Designing a minibinder for an AraC effector-binding domain

The target is an AraC effector-binding domain-containing protein from Jeotgalibacillus, and the sequence used here may be just one domain of it.

Target sequence: MNVTIENATFHLIGLTGKSLFKDFGHEVPSLASRFLRRISEIPVHTGVEAGIYEPYNPNKVHGLFHVGILTEKKPSFVPDGLTMIEVSGRYAVGTGKMSSISEVHQQLNDWITSKGHIRSDKDYIIETYHPEPDGERVTIYLPLQLRN

The starting binder, a 94-residue minibinder with three helices: MEEILELFKKLRELVEEFLDAMEERMEEAKNSEVKEFIEEKKEEFKEAFDDIVSRFEELPNVDDEEFEELYEEIKNLYNDIRLARRSIHYYFFQ

Computed backbone of the complex, before any changes:
């Protein structure tokens, strides 16, 4: 898997949730499903869905998460009951098939460590989901701790 | 008709892939809470898919309303599974 370091900015229209970290597996897809029922209210977007997640931190039991659709620019308005999130950072970036999402995470973490980088333990993790004729491809953005 | 056949084929492939992946995750799970969650999702999606299969087999003999309802249910289950797959990995890589 090729890994790159990128500075990136994301604009997402979607929904925000907060739950115990242990409940993300249930709560995140539930919120994403609610968002998808309203996607027709957003006429201009990239077609790329995303999840934006607080990383696990042993000093916290709850985390924020955002689910929605990416836009290329900051939107001029947001439908009632939806929200806009802008997130920027420096990331280690890897891509793979959705069937291999766990392997992409593992290889990214191994790569970060092997290159002497440090993962941020407070900045958002970003996953972007790209439709393909035979399934979905996922791109994972793991935030890096500033070294200097 | 061709659109619903194509969507059903995609759903079947996704269900098979999901169930296989969950068997692997079940073997890797370290605590009962994660195992229970995985088993719950496997049962939920398998039961929903089996219902769709039996109704899909009736397609030549259903009215337009039932056809549209089945099409929407196939699409909804497809989305539910792909969304669940996105999130389940967090139990293993938090």
């Amino acid at each position: 898997m090729n890994v790159t370091i990128e500075n990136a900015t994301f604009h997402l229209i979607g929904l925000t949730g907060k739950s115990l970290f242990k409940d993300f597996g249930h709560e995140v897809p539930s919120l994403a499903s609610r968002f998808l029922r309203r996607i027709s209210e957003i006429p201009v977007h990239t077609g790329v869905e995303a999840g934006i997640y607080e990383p696990y931190n042993p000093n916290k039991v709850h985390g924020l998460f955002h689910v929605g659709i990416l836009t290329e620019k900051k939107p001029s308005f947001v439908p009632d009951g939806l929200t806009m999130i802008e997130v920027s950072g420096r990331y280690a970036v890897g891509t793979g098939k959705m069937s291999s999402i766990s392997e992409v995470h593992q290889q990214l973490n191994d790569w970060i460590t092997s290159k002497g980088h440090i993962r941020s333990d407070k900045d958002y993790i970003i996953e972007t989901y790209h439709p393909e004729p035979d399934g979905e491809r996922v791109t994972i953005y793991l935030p890096l701790q500033l070294r200097n | 008709m061709e659109e619903i056949l194509e969507l059903f084929k995609k759903l079947r492939e996704l269900v098979e892939e999901f169930l296989d992946a969950m068997e692997e995750r079940m073997e890797e799970a370290k605590n009962s809470e994660v195992k229970e969650f995985i088993e719950e999702k496997k049962e939920e999606f398998k039961e929903a898919f089996d219902d769709i299969v039996s109704r899909f087999e009736e397609l030549p003999n259903v009215d337009d309303e039932e056809f549209e309802e089945l099409y929407e249910e196939i699409k909804n289950l497809y989305n539910d599974i792909r969304l669940a797959r996105r999130s389940i990995h967090y139990y293993f890589f938090q």

The site includes a helical stretch of the target from Phe24 to Arg37, another helix bearing Ile101, Ser102 and His105, and a loop holding Met98. Strands contribute the aromatic Tyr53 and Tyr129 and the acidic Glu49, Glu127 and Glu136. The binder meets this surface mainly with its third helix.

All structures here are computed, so every effect on binding is a prediction rather than a measurement. Each variant is made from the current lead, initially the starting binder, and compared with it.

1. R82H and H89L alter the binder's third helix, where Arg82 forms salt bridges with target Glu49 and Glu136, and His89 touches target Ile101 and His105 while hydrogen bonding to Glu127. Is this variant better, worse or tied? Prediction: Far worse. No reliable binding pose emerges, and the edits are dropped. Histidine is shorter than arginine and mostly uncharged, and leucine cannot hydrogen bond, so either edit could leave target acids without a partner.

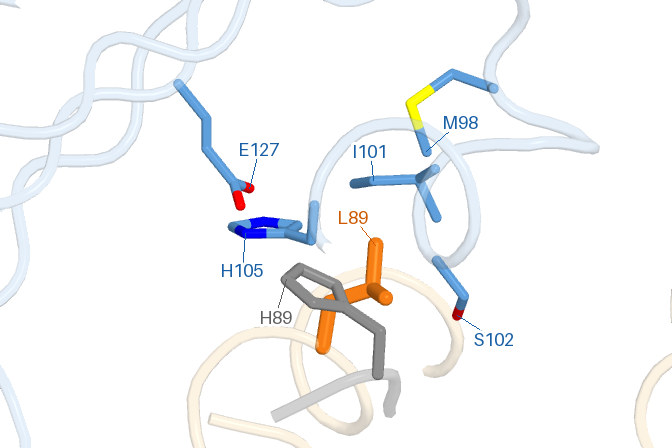
H89L, laid onto the earlier design's pose near target Ile101, His105 and Glu127, with the old side chain gray, the new one orange and target residues blue. Here and below, any dashes link polar atoms that lie close in one sampled model; the text goes by what most predictions agree on, which may be fewer bonds.

2. K9R changes Lys9 in the binder's first helix, which has no stable contact with the target. Is it harmful or helpful to the complex? Prediction: Neither; roughly neutral. Arginine keeps the positive charge and likewise finds no lasting partner, so the current lead stays.

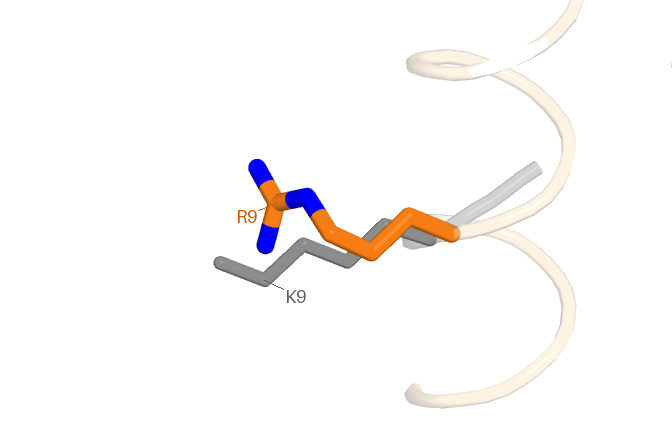
K9R, with no target residue near enough to show.

3. R86F and Y90N both fall in the third helix. Binder Arg86 lies against target Met98 and Tyr129 and pairs with Glu49 and Glu136, while binder Tyr90 hydrogen bonds to target Tyr53 and Glu127. Does this variant improve on the current lead? Prediction: No, a large step backward. The model cannot place the binder with confidence, and the pair is discarded. Losing the charge at 86, the ring at 90, or both could be responsible.

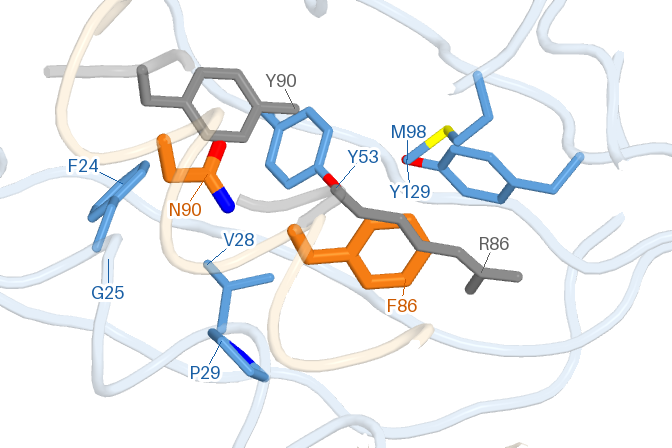
R86F and Y90N, with target Phe24, Val28, Tyr53, Met98 and Tyr129.

4. E13N changes binder Glu13, a first-helix residue without a steady target partner, and L83V changes binder Leu83, which rests on target Pro29, Ala32, Ser33 and Leu36. Do they improve, impair or maintain binding? Prediction: They likely improve it greatly, and this variant becomes the current lead. Asn13 stays off the interface, while Val83 keeps Pro29 and Ala32. Binder Asn76, Asn79 and Asp80 now reach target Arg37, Leu36 and Ser33, respectively, although binder Phe37 leaves target His26 and binder Tyr90 loses its hydrogen bond to Tyr53. The smaller valine may let the helix settle closer, but neither edit is tested alone.

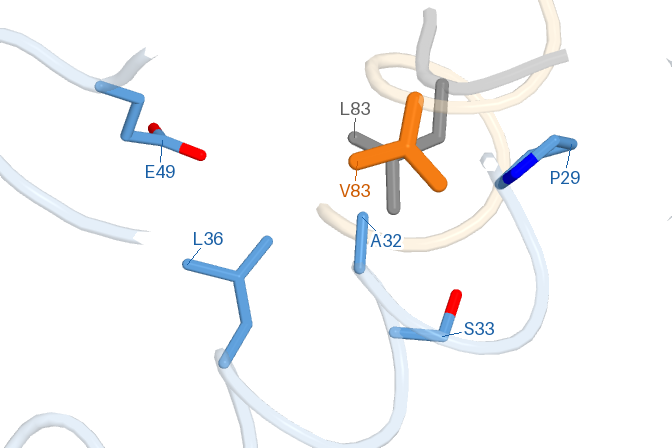
L83V, with target Pro29, Ala32, Ser33 and Leu36.

5. R86L and Y90M replace binder Arg86, paired with target Glu49 and Glu136, and binder Tyr90, now nestled against target Phe24, Gly25, Val28 and Tyr53. Could they cost the binder some of its grip? Prediction: Yes, the grip loosens, and neither is kept. The pose shifts, with Leu86 meeting target Val28 and Pro29 and Met90 retaining Phe24, Val28 and Tyr53. Binder Arg85 picks up target Glu136, but binder Asn76, Asn79 and Asp80 lose their recently gained contacts, and binder Glu24 nears the like-charged target Glu103. Removing the charge at 86 may be what lets the helix slip.

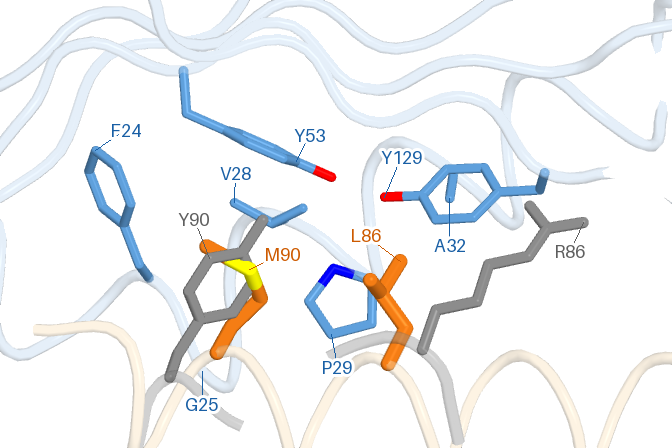
R86L and Y90M, with target Phe24, Val28, Pro29 and Tyr53.

6. F37Y alters binder Phe37, in the second helix, which only grazes target Gly25. D80S alters binder Asp80, which hydrogen bonds to target Ser33 and forms a salt bridge with target Arg37. Is the variant better, worse or tied? Prediction: Worse, so the current lead stands. Tyr37 gains a hydrogen bond to the Gly25 backbone, but Ser80 hardly reaches Ser33, and binder Asn76 parts from Arg37. The lost charge pair plausibly outweighs the new bond, though the edits are not separated.

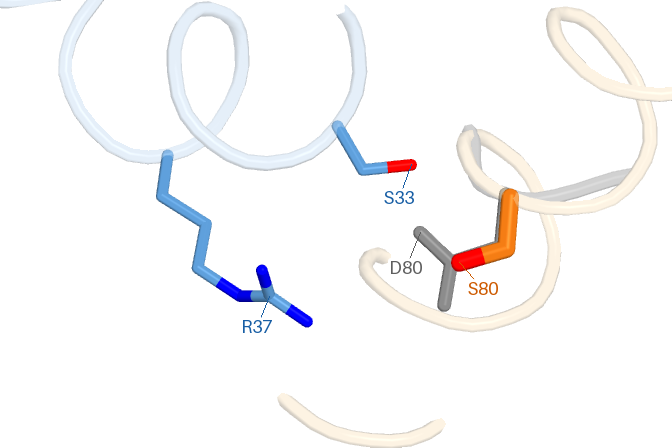
D80S, with target Ser33 and Arg37.

7. H89R replaces binder His89, which touches target Ile101 and hydrogen bonds to Glu127. Is it harmful or helpful? Prediction: Neither; about even, and the edit is not adopted here. Arg89 keeps Ile101, adds His105 and forms a salt bridge with Glu127. Binder Tyr90, however, loses its packing on target Val28 and Tyr53, which may cancel the gain.

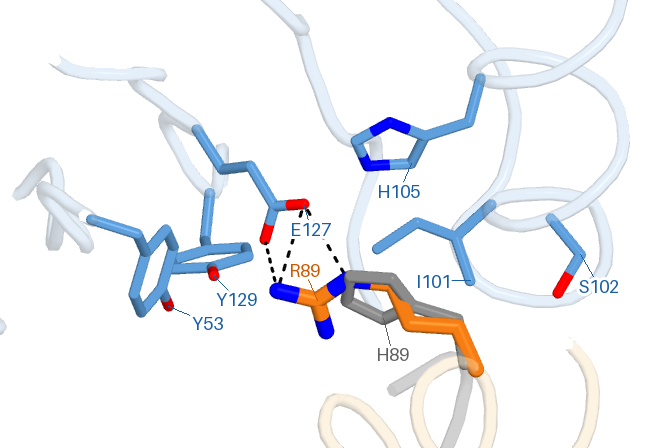
H89R, with target Tyr53, Ile101, His105 and Glu127.

8. N76V changes binder Asn76, which lies against target Arg37 from the third helix. Is this an improvement on the current lead? Prediction: No, a step backward, and asparagine stays. Val76 only brushes Arg37. A short, branched, nonpolar side chain probably suits this charged neighbor less well than a polar amide does.

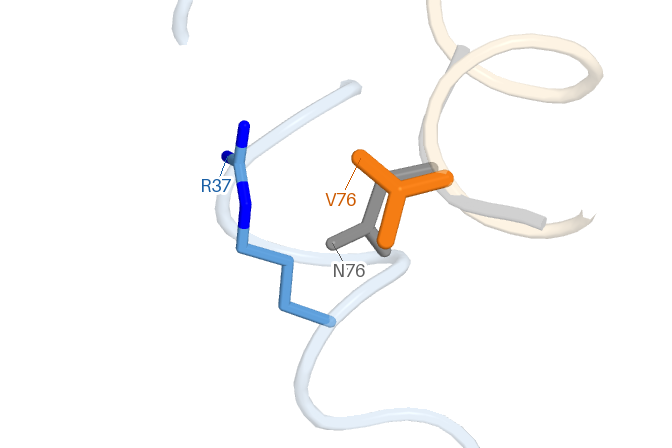
N76V, with target Arg37.

9. R86T replaces binder Arg86, which packs against target Glu49, Met98 and Tyr129 and forms salt bridges with Glu49 and Glu136. Does it improve, impair or maintain binding? Prediction: It likely impairs binding severely, and is rejected. No dependable pose is found. This lone edit shows how much rests on Arg86, presumably because it offers both reach and positive charge, a combination that threonine, leucine and phenylalanine all lack.

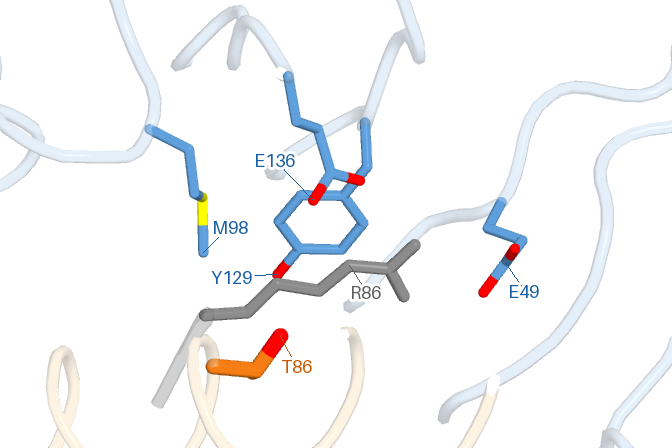
R86T, with target Glu49, Met98, Tyr129 and Glu136.

10. K75L and H89P change binder Lys75, which has no regular target contact, and binder His89, which meets target Ile101 and Glu127. Could they weaken the grip? Prediction: Yes, it weakens, and both are set aside. Leu75 remains off the interface. Pro89 keeps Ile101 but loses the hydrogen bond to Glu127, and binder Tyr90 comes away from target Phe24, Gly25 and Val28. Proline lacks a backbone NH and may distort the helix end, making it the likelier cause.

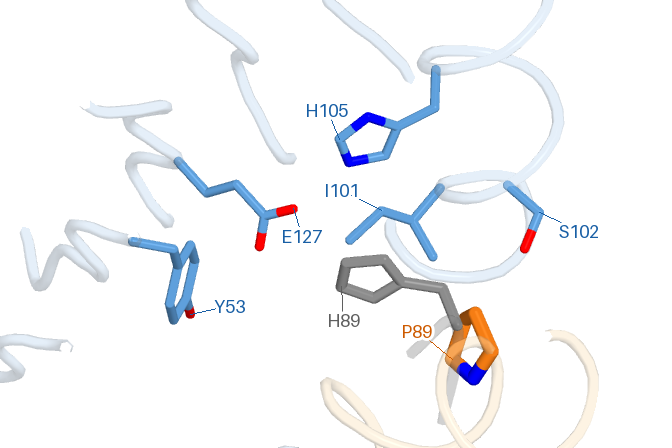
H89P, with target Ile101, His105 and Glu127.

11. Y90F removes the hydroxyl from binder Tyr90, whose ring sits against target Phe24, Gly25, Val28 and Tyr53. Is the variant better, worse or tied? Prediction: Better, and it becomes the current lead. Phe90 keeps the same partners, and binder Tyr91 gains a hydrogen bond to the backbone of target His26. The hydroxyl had no steady hydrogen bond in the preceding lead, so a plain ring probably fits this largely nonpolar patch more comfortably.

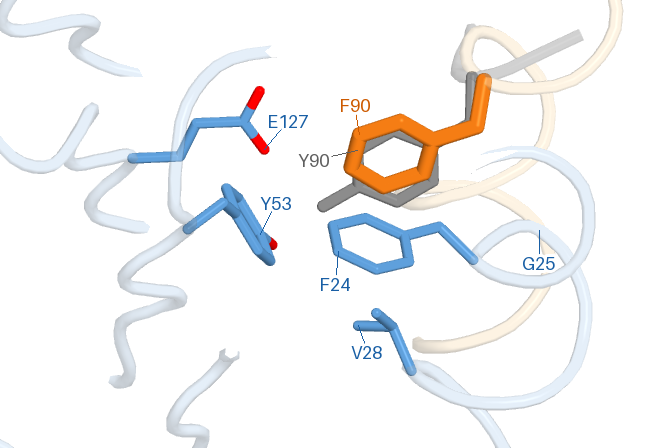
Y90F, with target Phe24, Gly25, Val28 and Tyr53.

12. K9R is tried on the new lead, where binder Lys9 still has no steady target partner. Is it harmful or helpful here? Prediction: Neither; essentially neutral, and lysine stays. Arg9 also remains clear of the target, which probably explains the lack of effect.

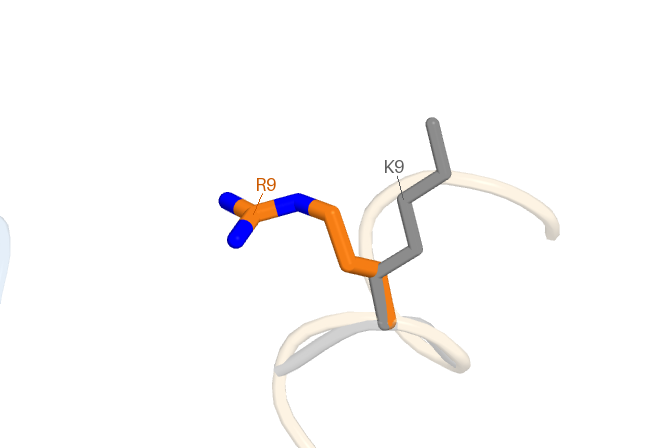
K9R, with no target residue in drawing range.

13. F37K replaces binder Phe37, which in this lead touches target His26, and H89R replaces binder His89, which contacts target Ile101 and Glu127. Does the pair improve on the current lead? Prediction: Yes, an improvement, and both are carried forward. Lys37 has no steady target contact. Arg89 keeps Ile101, reaches His105 and forms a salt bridge with Glu127, while the binder's terminal Gln94 settles against target Phe21 and Tyr56. Since H89R alone tied on an earlier lead, the gain could come from Lys37, from Arg89 now having Phe90 beside it, or from the combination.

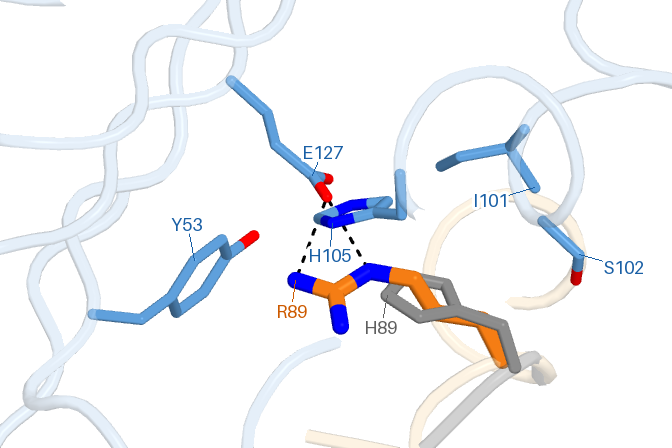
H89R, with target Ile101, His105 and Glu127.

14. M1G and R55K change Met1 at the binder's start and Arg55 in its second helix, neither in steady contact with the target. Do they improve, impair or maintain binding? Prediction: They likely maintain it, and the current lead is unchanged. Gly1 and Lys55 also stay off the interface, so little effect is expected.

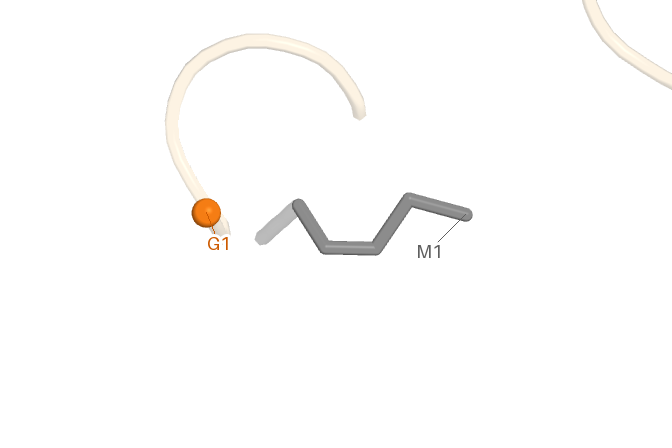
M1G, with no target residue close enough to appear.

15. K9R and V53A alter binder Lys9 and, in the second helix, Val53; neither has a lasting target contact. Could they cost some grip? Prediction: No, the grip stays about as before, and they are not kept. Arg9 and Ala53 find no target partners, and the smaller side chain at 53 appears tolerated.

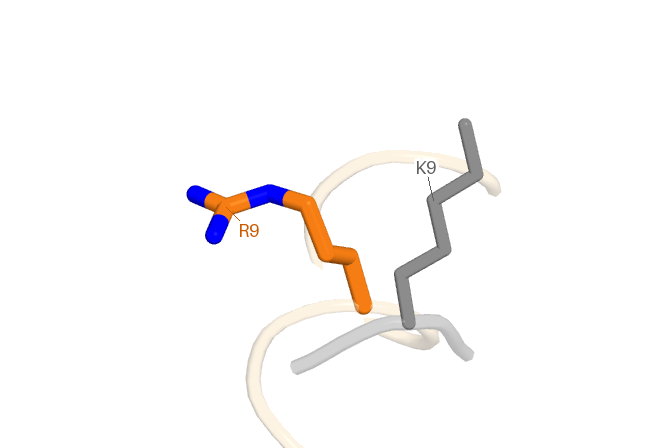
K9R, with no target residue nearby to draw.

16. K9R and S87A change binder Lys9, away from the interface, and binder Ser87, which touches target Pro29. Is the variant better, worse or tied? Prediction: A tie, so the current lead remains. Arg9 makes no steady contact, and Ala87 keeps Pro29. Binder Glu33 and Lys37 form salt bridges with target Lys22 and Asp23, respectively, although Lys37 also nears the like-charged Lys22. Binder Arg25, Phe90 and Tyr91 lose their respective contacts with target Ser102, Gly25 and His26. These gains and losses may offset one another.

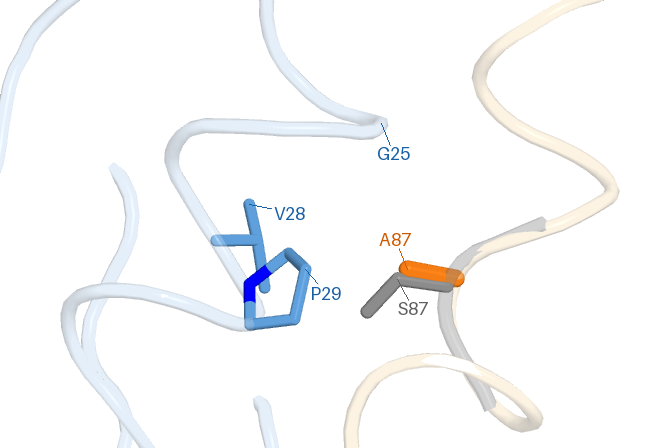
S87A, with target Gly25, Val28 and Pro29.

17. E47K reverses the charge of binder Glu47, a second-helix residue with no consistent target contact. Is it harmful or helpful? Prediction: Neither; roughly neutral, and it is not retained. Lys47 also finds no partner, suggesting that charge matters little here.

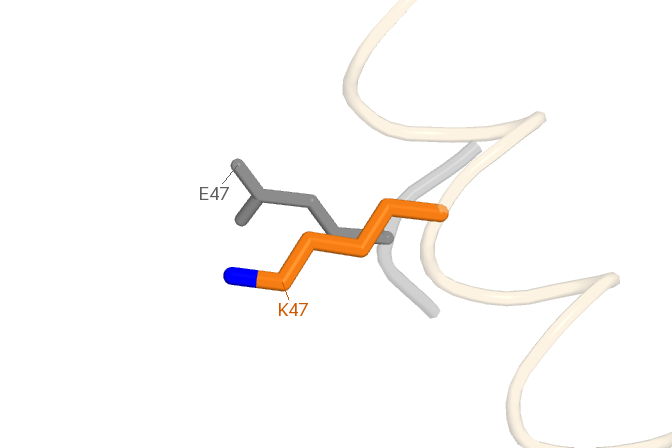
E47K, with no target residue close enough to include.

Which design comes out best overall? Variant 13, carrying E13N, F37K, L83V, H89R and Y90F, has a confidently modeled interface and is predicted to be far better than the start.

Final sequence: MEEILELFKKLRNLVEEFLDAMEERMEEAKNSEVKEKIEEKKEEFKEAFDDIVSRFEELPNVDDEEFEELYEEIKNLYNDIRVARRSIRFYFFQ

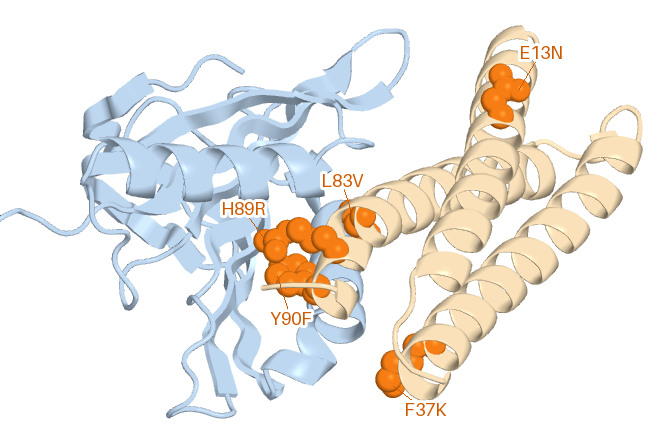
The whole final complex, with the target pale blue, the binder pale orange and the side chains that differ from the start as orange spheres.

What does this target want from a binder? The predictions favor a third helix that brings long, positive side chains to the target's acidic strands. Binder Arg86 has the clearest support, pairing with Glu49 and Glu136 while lying against Met98 and Tyr129. Binder Arg82 shares those acids, though it is changed only alongside another edit. Position 89 favors a side chain able to bond with target Glu127, either histidine or arginine.

Facing the target's helical stretch, the predictions favor phenylalanine at binder position 90, against Phe24, Val28 and Tyr53, and small residues at 83 and 87, against Pro29, although Val83 is never tested alone. Polar Asn76 and acidic Asp80 suit target Arg37 and Ser33. Binder Arg25, Asn79, Arg85, Tyr91, Phe93 and Gln94 complete the modeled interface but are never edited.

The predictions argue against uncharged replacements for Arg86, valine at 76 and, less directly, proline or leucine at 89 and loss of charge at 80 or 82. The edits tried at binder positions 1, 9, 47, 53 and 55, all off the interface, make little predicted difference.